# Fitting a nanobody to a terminase small subunit

How does a binder cover greasy side chains while satisfying the charged and polar groups between them? That is the problem at this mostly helical site on the terminase small subunit from Bacillota, where leucines lie among glutamates, an asparagine and a lysine.

Target sequence: MDRITKQTPEGYTAEGVDEAVLLAALGKYEDLYESVEAELELVRLNLQELSKAGKARSATYTMLTGSRFMLEEMQKRLNEPAADVAGRLNALKRQLEPEDDGFRDVE

Starting nanobody: EVQLVESGGGLVQPGGSLRLSCAASGFTFSIAVMAWFRQAPGKEREGVSGIIIIYGRTYYADSVKGRFTISSDNAKNTVYLQMNSLRPEDTAVYYCARGYPLFGMILSDSAYDYWGKGTLVTVSS

Folding the sequences together gives this model.
């Protein structure tokens, strides 16, 4: 996916991007955000039903708890995403390369 | 008590259509994940299609995409499988199952704890 906004000290900008493209992109991410919240609630309701049925120690309950944790982590990332993850990873990869490979990138 | 009662199986010629129904009771239907599995003689049971009831989100095995459609009537606690363009390799006992929203496992039988008795579908000339 190509990036369509640019982060600045004043916030995000989208110079030269059609409003319809911005709205489609925003709607897609809002739909994703809402789906994670809804699915998390669905998982919690199923855990409650299993608990009421006396199945809180079951393998199914344990696996569904894993789904809850994954959805909770997704929700956390959607609320507070880490910035420039790709750039940070590329810098780390360059730091870990052998020093005597002959050439090093500037930056 | 959870009950899943399949119906609609039968004999059909290749290229034909059938609609399977699964009447469900004994659990909160709206929060369930429901699925169809099938087992041909001498083969392992395989996931065919699944649906997360509250969203209407559907899942299909690659072998049935474009030919089969899963749906639900939530007022009747019923799940359907519309099977079009049937092939001899679709011959199997089809089972309705009730399961849970286990991430990445909607077509895996490990996600399902209640099973119907099955309905036979035979696709033959």
């Amino acid at each position: 996916m190509d990036r369509i906004t640019k982060q600045t000290p004043e916030g995000y900008t989208a110079e030269g991007v059609d409003e319809a493209v911005l709205l489609a992109a925003l709607g897609k991410y809002e739909d994703l955000y809402e789906s994670v919240e809804a699915e998390l609630e669905l998982v919690r309701l199923n855990l409650q039903e299993l608990s009421k049925a006396g199945k809180a120690r079951s393998a199914t309950y344990t696996m569904l708890t894993g789904s809850r944790f994954m959805l909770e982590e997704m929700q956390k990332r959607l609320n507070e995403p880490a910035a420039d993850v790709a750039g940070r990873l590329n810098a780390l990869k360059r730091q870990l390369e052998p020093e005597d490979d002959g050439f090093r990138d500037v930056e | 008590e959870v009950q899943l009662v399949e119906s609609g199986g039968g004999l059909v010629q290749p290229g034909g259509s059938l609609r399977l129904s699964c009447a469900a009771s004994g659990f909160t239907f709206s929060i369930a994940v429901m699925a169809w599995f099938r087992q041909a003689p001498g083969k392992e049971r395989e996931g065919v299609s699944g649906i997360i009831i509250i969203y209407g989100r559907t899942y299909y095995a690659d072998s049935v995409k474009g030919r089969f459609t899963i749906s639900s009537d939530n007022a009747k606690n019923t799940v359907y499988l519309q099977m079009n363009s049937l092939r001899p390799e679709d011959t199997a006992v089809y089972y309705c199952a009730r399961g849970y929203p286990l991430f990445g496992m909607i077509l895996s039988d490990s996600a399902y704890d209640y099973w119907g008795k099955g309905t036979l579908v035979t696709v033959s000339s």

Every structure and outcome here is computed rather than measured, so treat each as a plausible guess. Numbering runs sequentially along each chain, not by an antibody scheme. Residues belong to the nanobody, whose binding loops are CDR1 to CDR3, unless marked as the target's.

## Design 1

Q: Is predicted binding worse or better with T28->V + Y55->H + Y100->V + S110->W?

A: Neither; it is about unchanged, and the starting design stays. V28 and H55 lose hydrogen bonds to target E49 and A38, and V100 no longer reaches target L50 and T60. The pose shifts, and new CDR3 contacts from L102 and F103 may compensate.

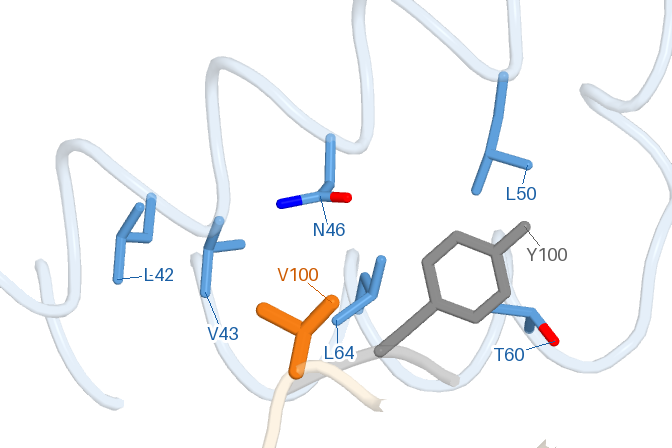
Y100->V near target N46, L50, T60 and L64, with the old side chain gray, the new orange and target residues blue. These views use one predicted model apiece and draw its polar contacts as dashes; the text follows the consensus of the predictions, so the two can differ.

## Design 2

Q: Would T28->V + Y55->D + F103->S + Y114->M outcompete the starting design?

A: No, it is predicted to lose badly, with no reliable pose. Serine may forfeit F103's packing against target M70, while D55 would bring negative charge near target E39.

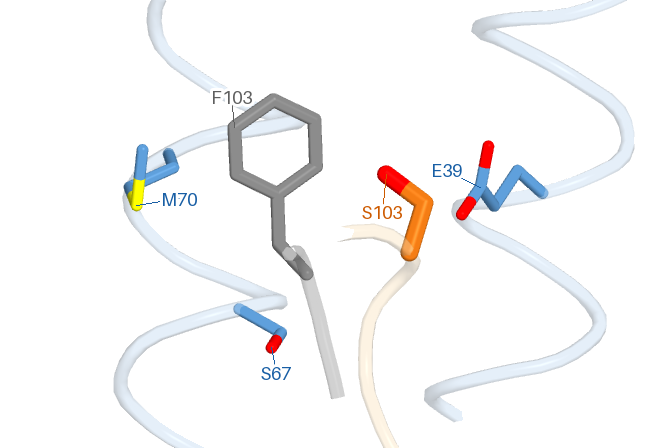
F103->S overlaid on the earlier pose, with target E39, S67 and M70.

## Design 3

Q: Does binding survive I31->W + Y55->M + Y100->L + F103->H intact?

A: No, predicted binding weakens greatly, and the placement is uncertain. I31 in CDR1 nestles among target L42, L45, N46 and E49, where tryptophan may be too bulky.

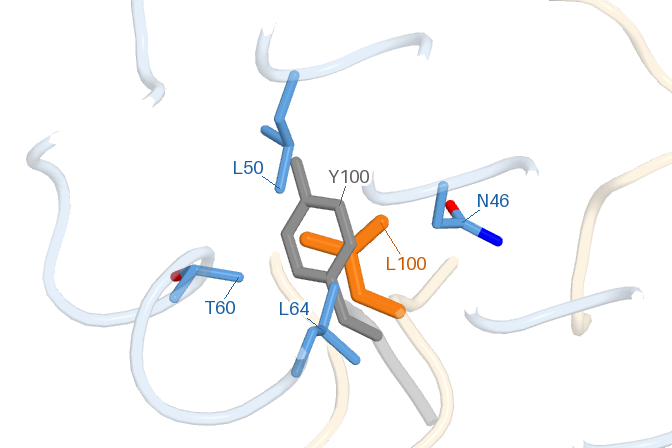
Y100->L with target N46, L50, T60 and L64.

## Design 4

Q: Is predicted binding worse or better with P101->G + F103->K?

A: Worse, with no dependable pose. P101 rests against target L42, V43, N46 and L64. Glycine probably sacrifices that packing and loosens CDR3, while lysine replaces a greasy ring with a charge.

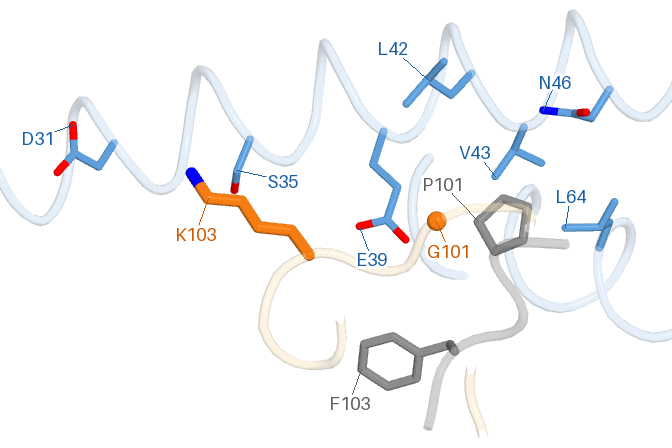
P101->G + F103->K with target E39, L42, V43 and L64.

## Design 5

Q: Would I31->D + Y55->F + Y100->W + Y114->F outcompete the starting design?

A: No, it is expected to lose heavily. No clear pose emerges, but burying aspartate where I31 meets the target's leucines could be costly.

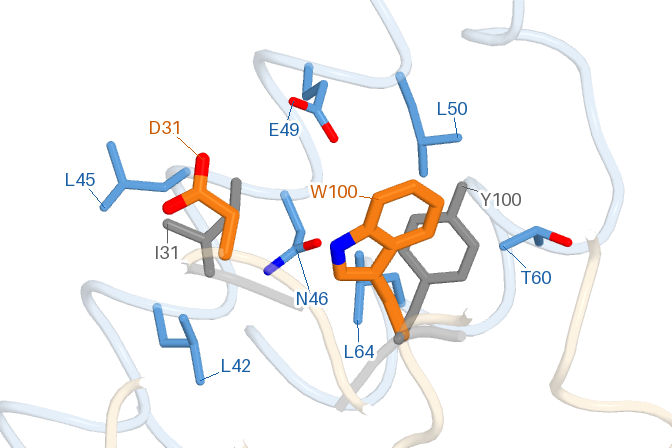
I31->D + Y100->W overlaid on the earlier pose, with target L42, L45, N46 and L64.

## Design 6

Q: Does binding survive Y55->F + D113->E intact?

A: Yes, and it is predicted to improve, making this the best design so far. F55 in CDR2 loses the hydrogen bond to the backbone of target A38 but still leans on that residue. In CDR3, the longer E113 trades a salt bridge with target K55 for a hydrogen bond to target T60, and F103 moves from target M70 to E39. Either mutation could be responsible, and both carry forward.

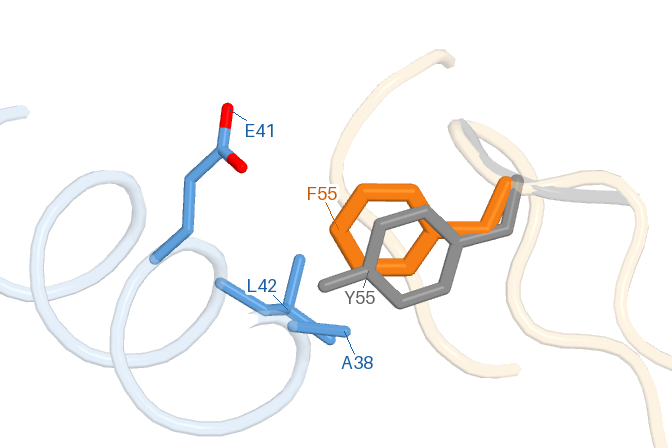
Y55->F with target A38, E41 and L42, the old binder overlaid on the new pose.

## Design 7

Q: Is predicted binding worse or better with F27->R + Y100->R + L102->V + E113->D?

A: Far worse, without a trustworthy pose. Arginine may put charge against target L64, where Y100's ring lies, and D113 undoes one of the mutations just kept.

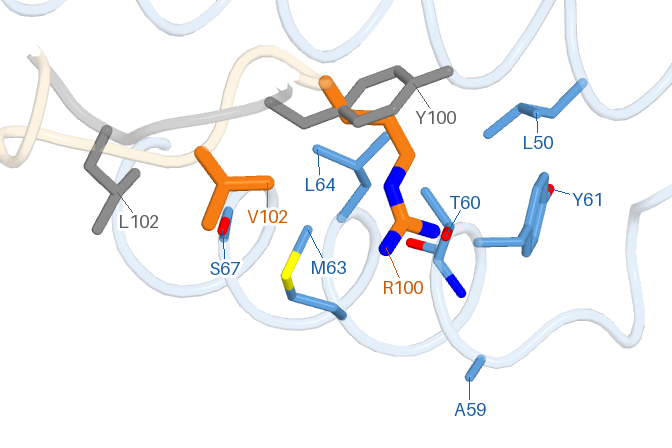
Y100->R + L102->V overlaid on the earlier pose, with target T60, M63 and L64.

## Design 8

Q: Would S30->R + I31->G + Y100->F + E113->V outcompete the best design so far?

A: No, it is predicted to fall far behind. F100 keeps the ring's contacts, but G31 only grazes the target helix that I31 grips, and V113 loses the hydrogen bond to target T60. Both losses plausibly contribute.

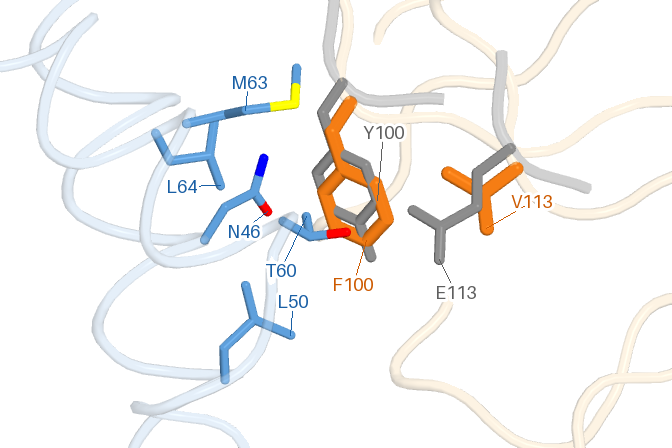
Y100->F + E113->V with target N46, T60 and L64.

## Design 9

Q: Does binding survive I31->G + Y100->L intact?

A: No, modelled binding weakens sharply, and the pose is unresolved. Both original side chains touch target N46, so trimming them together may undermine the middle of the interface.

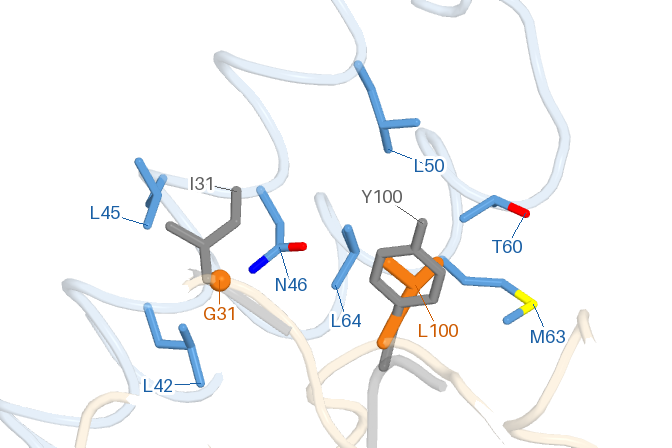
I31->G + Y100->L with target L45, N46 and L64.

## Design 10

Q: Is predicted binding worse or better with Y100->F + L102->T?

A: Worse. F100 keeps its neighbours and adds target L50, while position 102 moves from target E39 and M70 to M63 and L64. Other contacts appear too, so the contacts do not explain the decline.

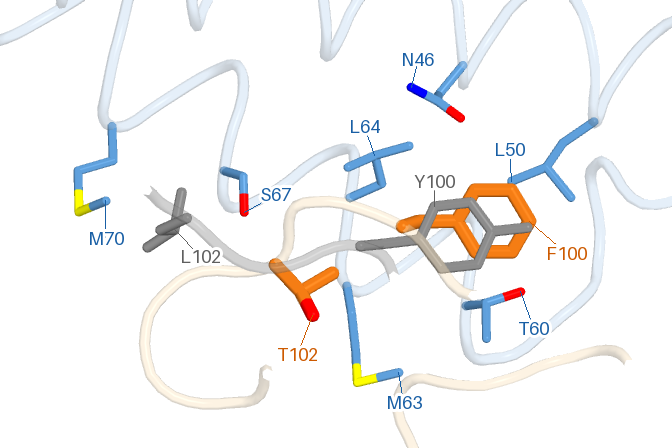
Y100->F + L102->T with target L50, M63, L64 and M70.

## Design 11

Q: Would G56->D outcompete the best design so far?

A: No, it is predicted to lose. Neither residue holds on to the target, so direct contacts offer no explanation. Glycine's flexibility may suit CDR2 here.

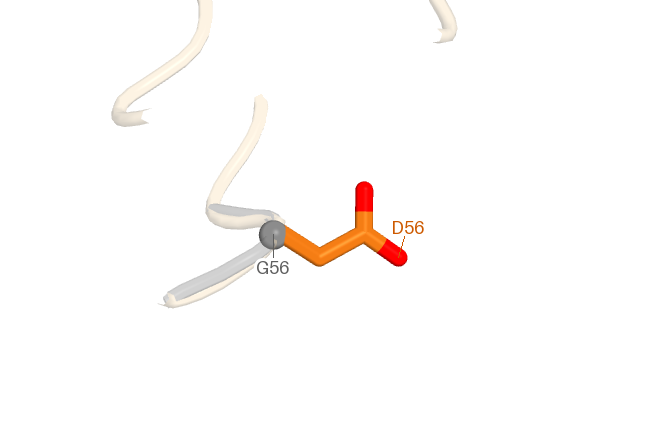
G56->D, the old binder overlaid on the new pose, with no target residue close enough to draw.

## Design 12

Q: Does binding survive V33->M + Y100->F intact?

A: No, predicted binding weakens. Position 33 in CDR1 loses its faint touch on target L42, and F103 stops packing against target E39. F100 stays well packed, though its missing hydroxyl could matter.

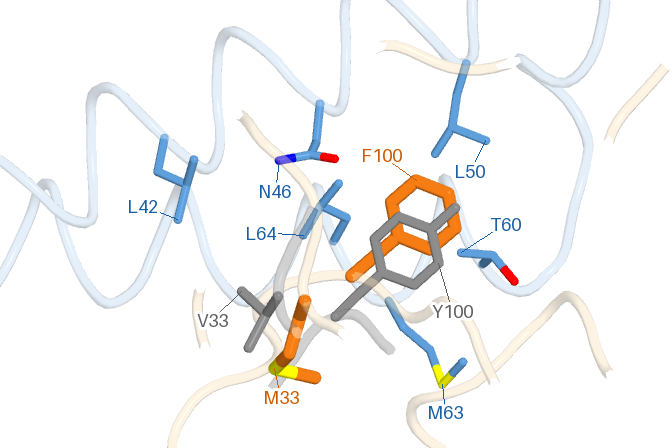
V33->M + Y100->F with target L42, N46 and L64.

## Design 13

Q: Is predicted binding worse or better with F103->L + E113->D?

A: Far worse, with no convincing placement. Leucine may cover target A38 and E39 less well than the ring does, and aspartate may fall short of target T60.

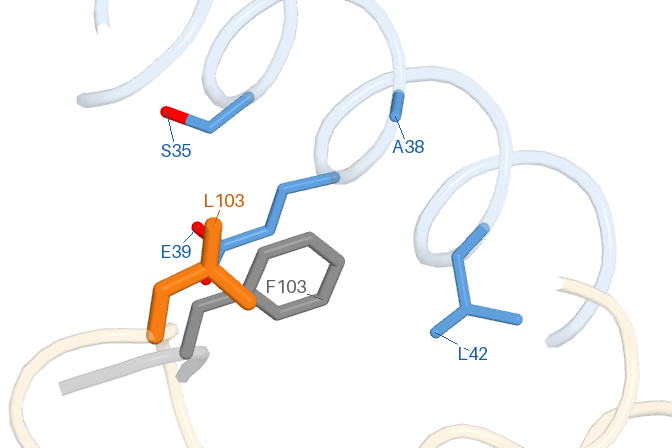
F103->L with target S35, A38, E39 and L42.

## Design 14

Q: Would Y100->K outcompete the best design so far?

A: No, this mutation alone is predicted to lose by a wide margin. The pose is uncertain, but a flexible, charged chain probably substitutes poorly for a ring lying against target N46, T60 and L64.

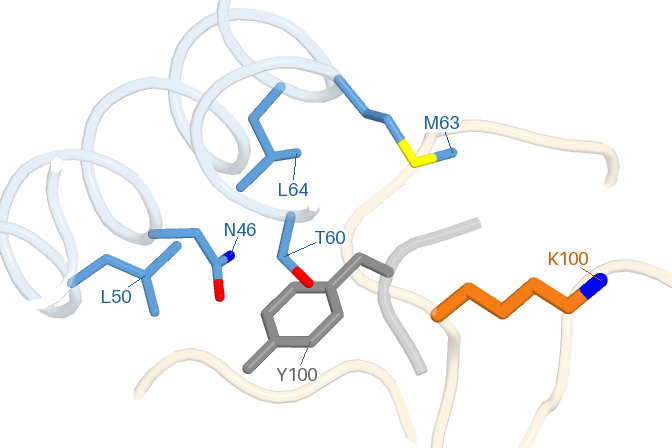
Y100->K with target N46, T60 and L64.

## Design 15

Q: Does binding survive T28->R intact?

A: Yes, and predicted binding improves, so R28 is kept. At this CDR1 position, threonine's hydrogen bonds to target E49 give way to packing and a salt bridge. A long, positive side chain appears to suit that glutamate.

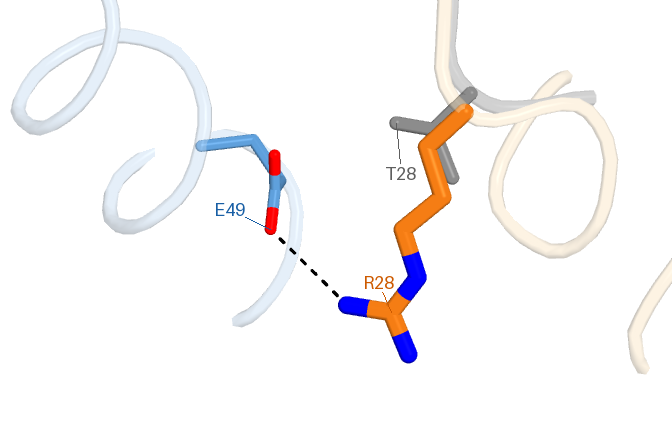
T28->R with target E49.

## Design 16

Q: Is predicted binding worse or better with R28->K + F55->R?

A: Worse. K28 preserves the salt bridge to target E49, whereas R55 keeps target A38 but loses E41. That suggests the ring is missed, though the mutations are not tested separately.

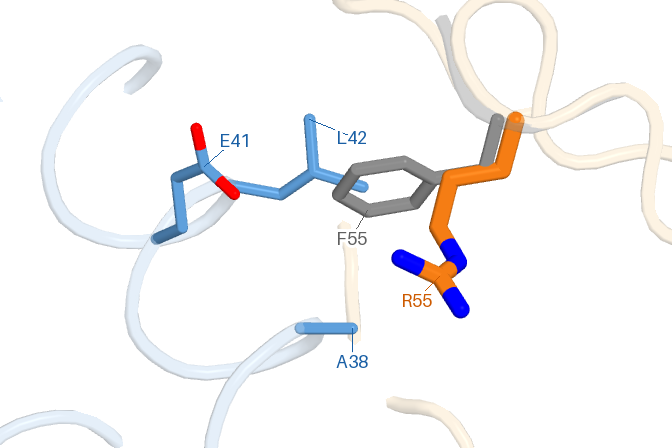
F55->R with target A38, E41 and L42.

## Design 17

Q: Would R98->H + Y100->N outcompete the best design so far?

A: No, a heavy loss is predicted, with no settled pose. In CDR3, R98 hydrogen-bonds to target N46 and Y100 lies against it. Shorter replacements may give up both interactions.

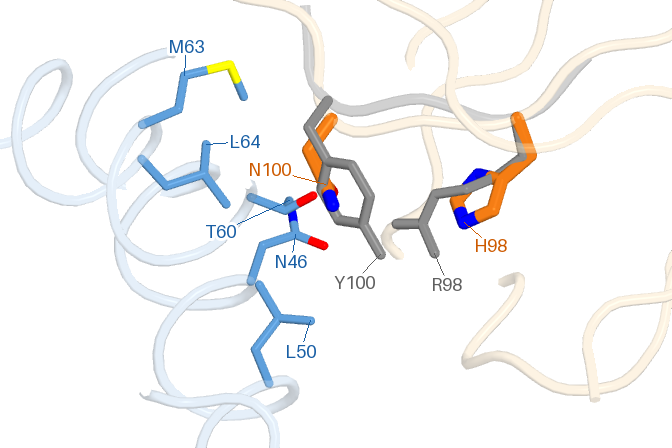
R98->H + Y100->N overlaid on the earlier pose, with target N46, T60 and L64.

## Design 18

Q: Does binding survive S108->E intact?

A: Yes, predicted binding is about the same, and the mutation is not kept. Neither side chain at this CDR3 position makes lasting contact with the target, which probably explains the tolerance.

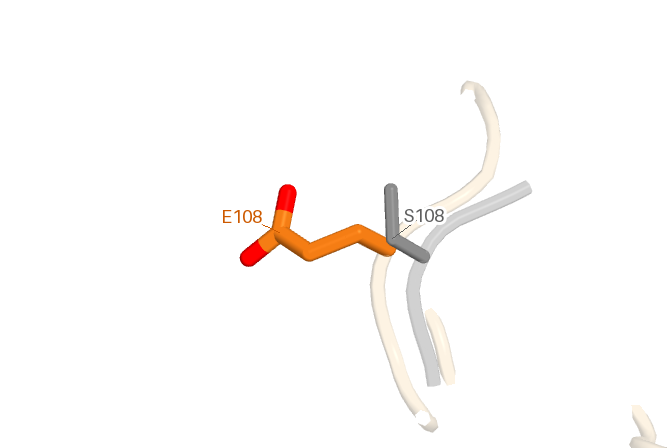
S108->E, with no target residue close enough to draw.

## Design 19

Q: Is predicted binding worse or better with I54->R + G56->D + L102->R + G104->S?

A: Better, and all are kept. Where I54 in CDR2 only brushes target L42 and L45, R54 lies against both and forms a salt bridge with target E41. Position 102 exchanges target E39 and M70 for M63, while D56 and S104 make no lasting contact. R54 is a plausible contributor, but its effect is not isolated, and G56->D alone is unfavorable in design 11.

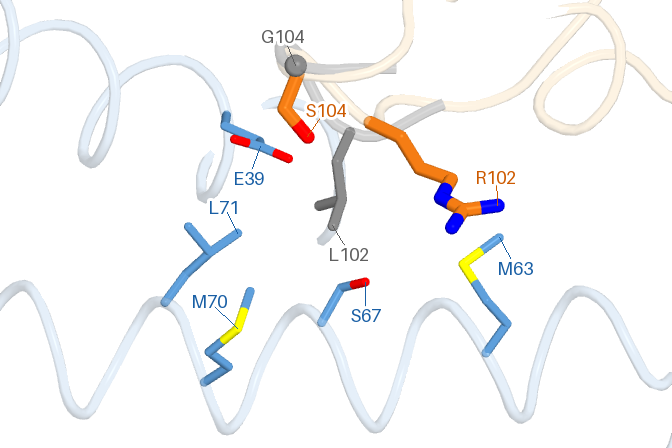
L102->R + G104->S with target E39, M63 and M70.

## What this target wants

Design 19 is the best overall, predicted to bind far better than the start, with a confidently modelled interface. It carries T28->R + I54->R + Y55->F + G56->D + L102->R + G104->S + D113->E.

Final sequence: EVQLVESGGGLVQPGGSLRLSCAASGFRFSIAVMAWFRQAPGKEREGVSGIIIRFDRTYYADSVKGRFTISSDNAKNTVYLQMNSLRPEDTAVYYCARGYPRFSMILSDSAYEYWGKGTLVTVSS

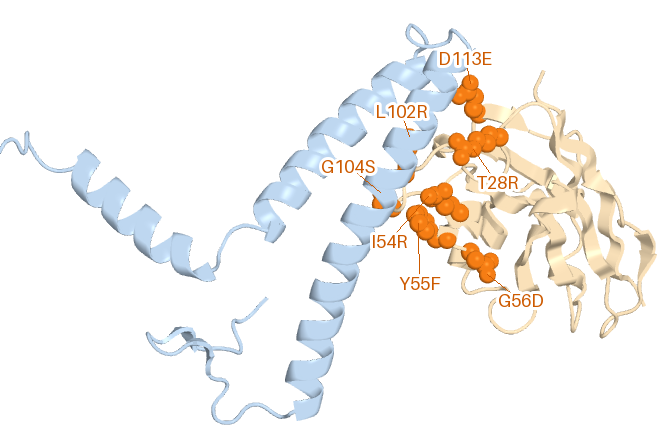
The final complex, with the target pale blue, the binder pale orange and side chains that differ from the start as orange spheres.

The predictions favor a largely nonpolar core around target N46. I31, Y100 and P101 cover it and the nearby leucines, while R98 and the backbone of I31 supply hydrogen bonds. Further along that helix, the rings of F55 and F103 meet target A38.

Around this core, they favor long charged side chains: R28 beside target E49, R54 pairing with target E41, and E113 reaching target T60. Only R28 shows its benefit alone, and in the final model it retains packing without the salt bridge.

They argue against lysine at position 100 and, less directly, against glycine at 31 or 101 and replacing F103. Every design that changes Y100 fares worse except the one with valine and a shifted pose, so tyrosine is the safest predicted choice there.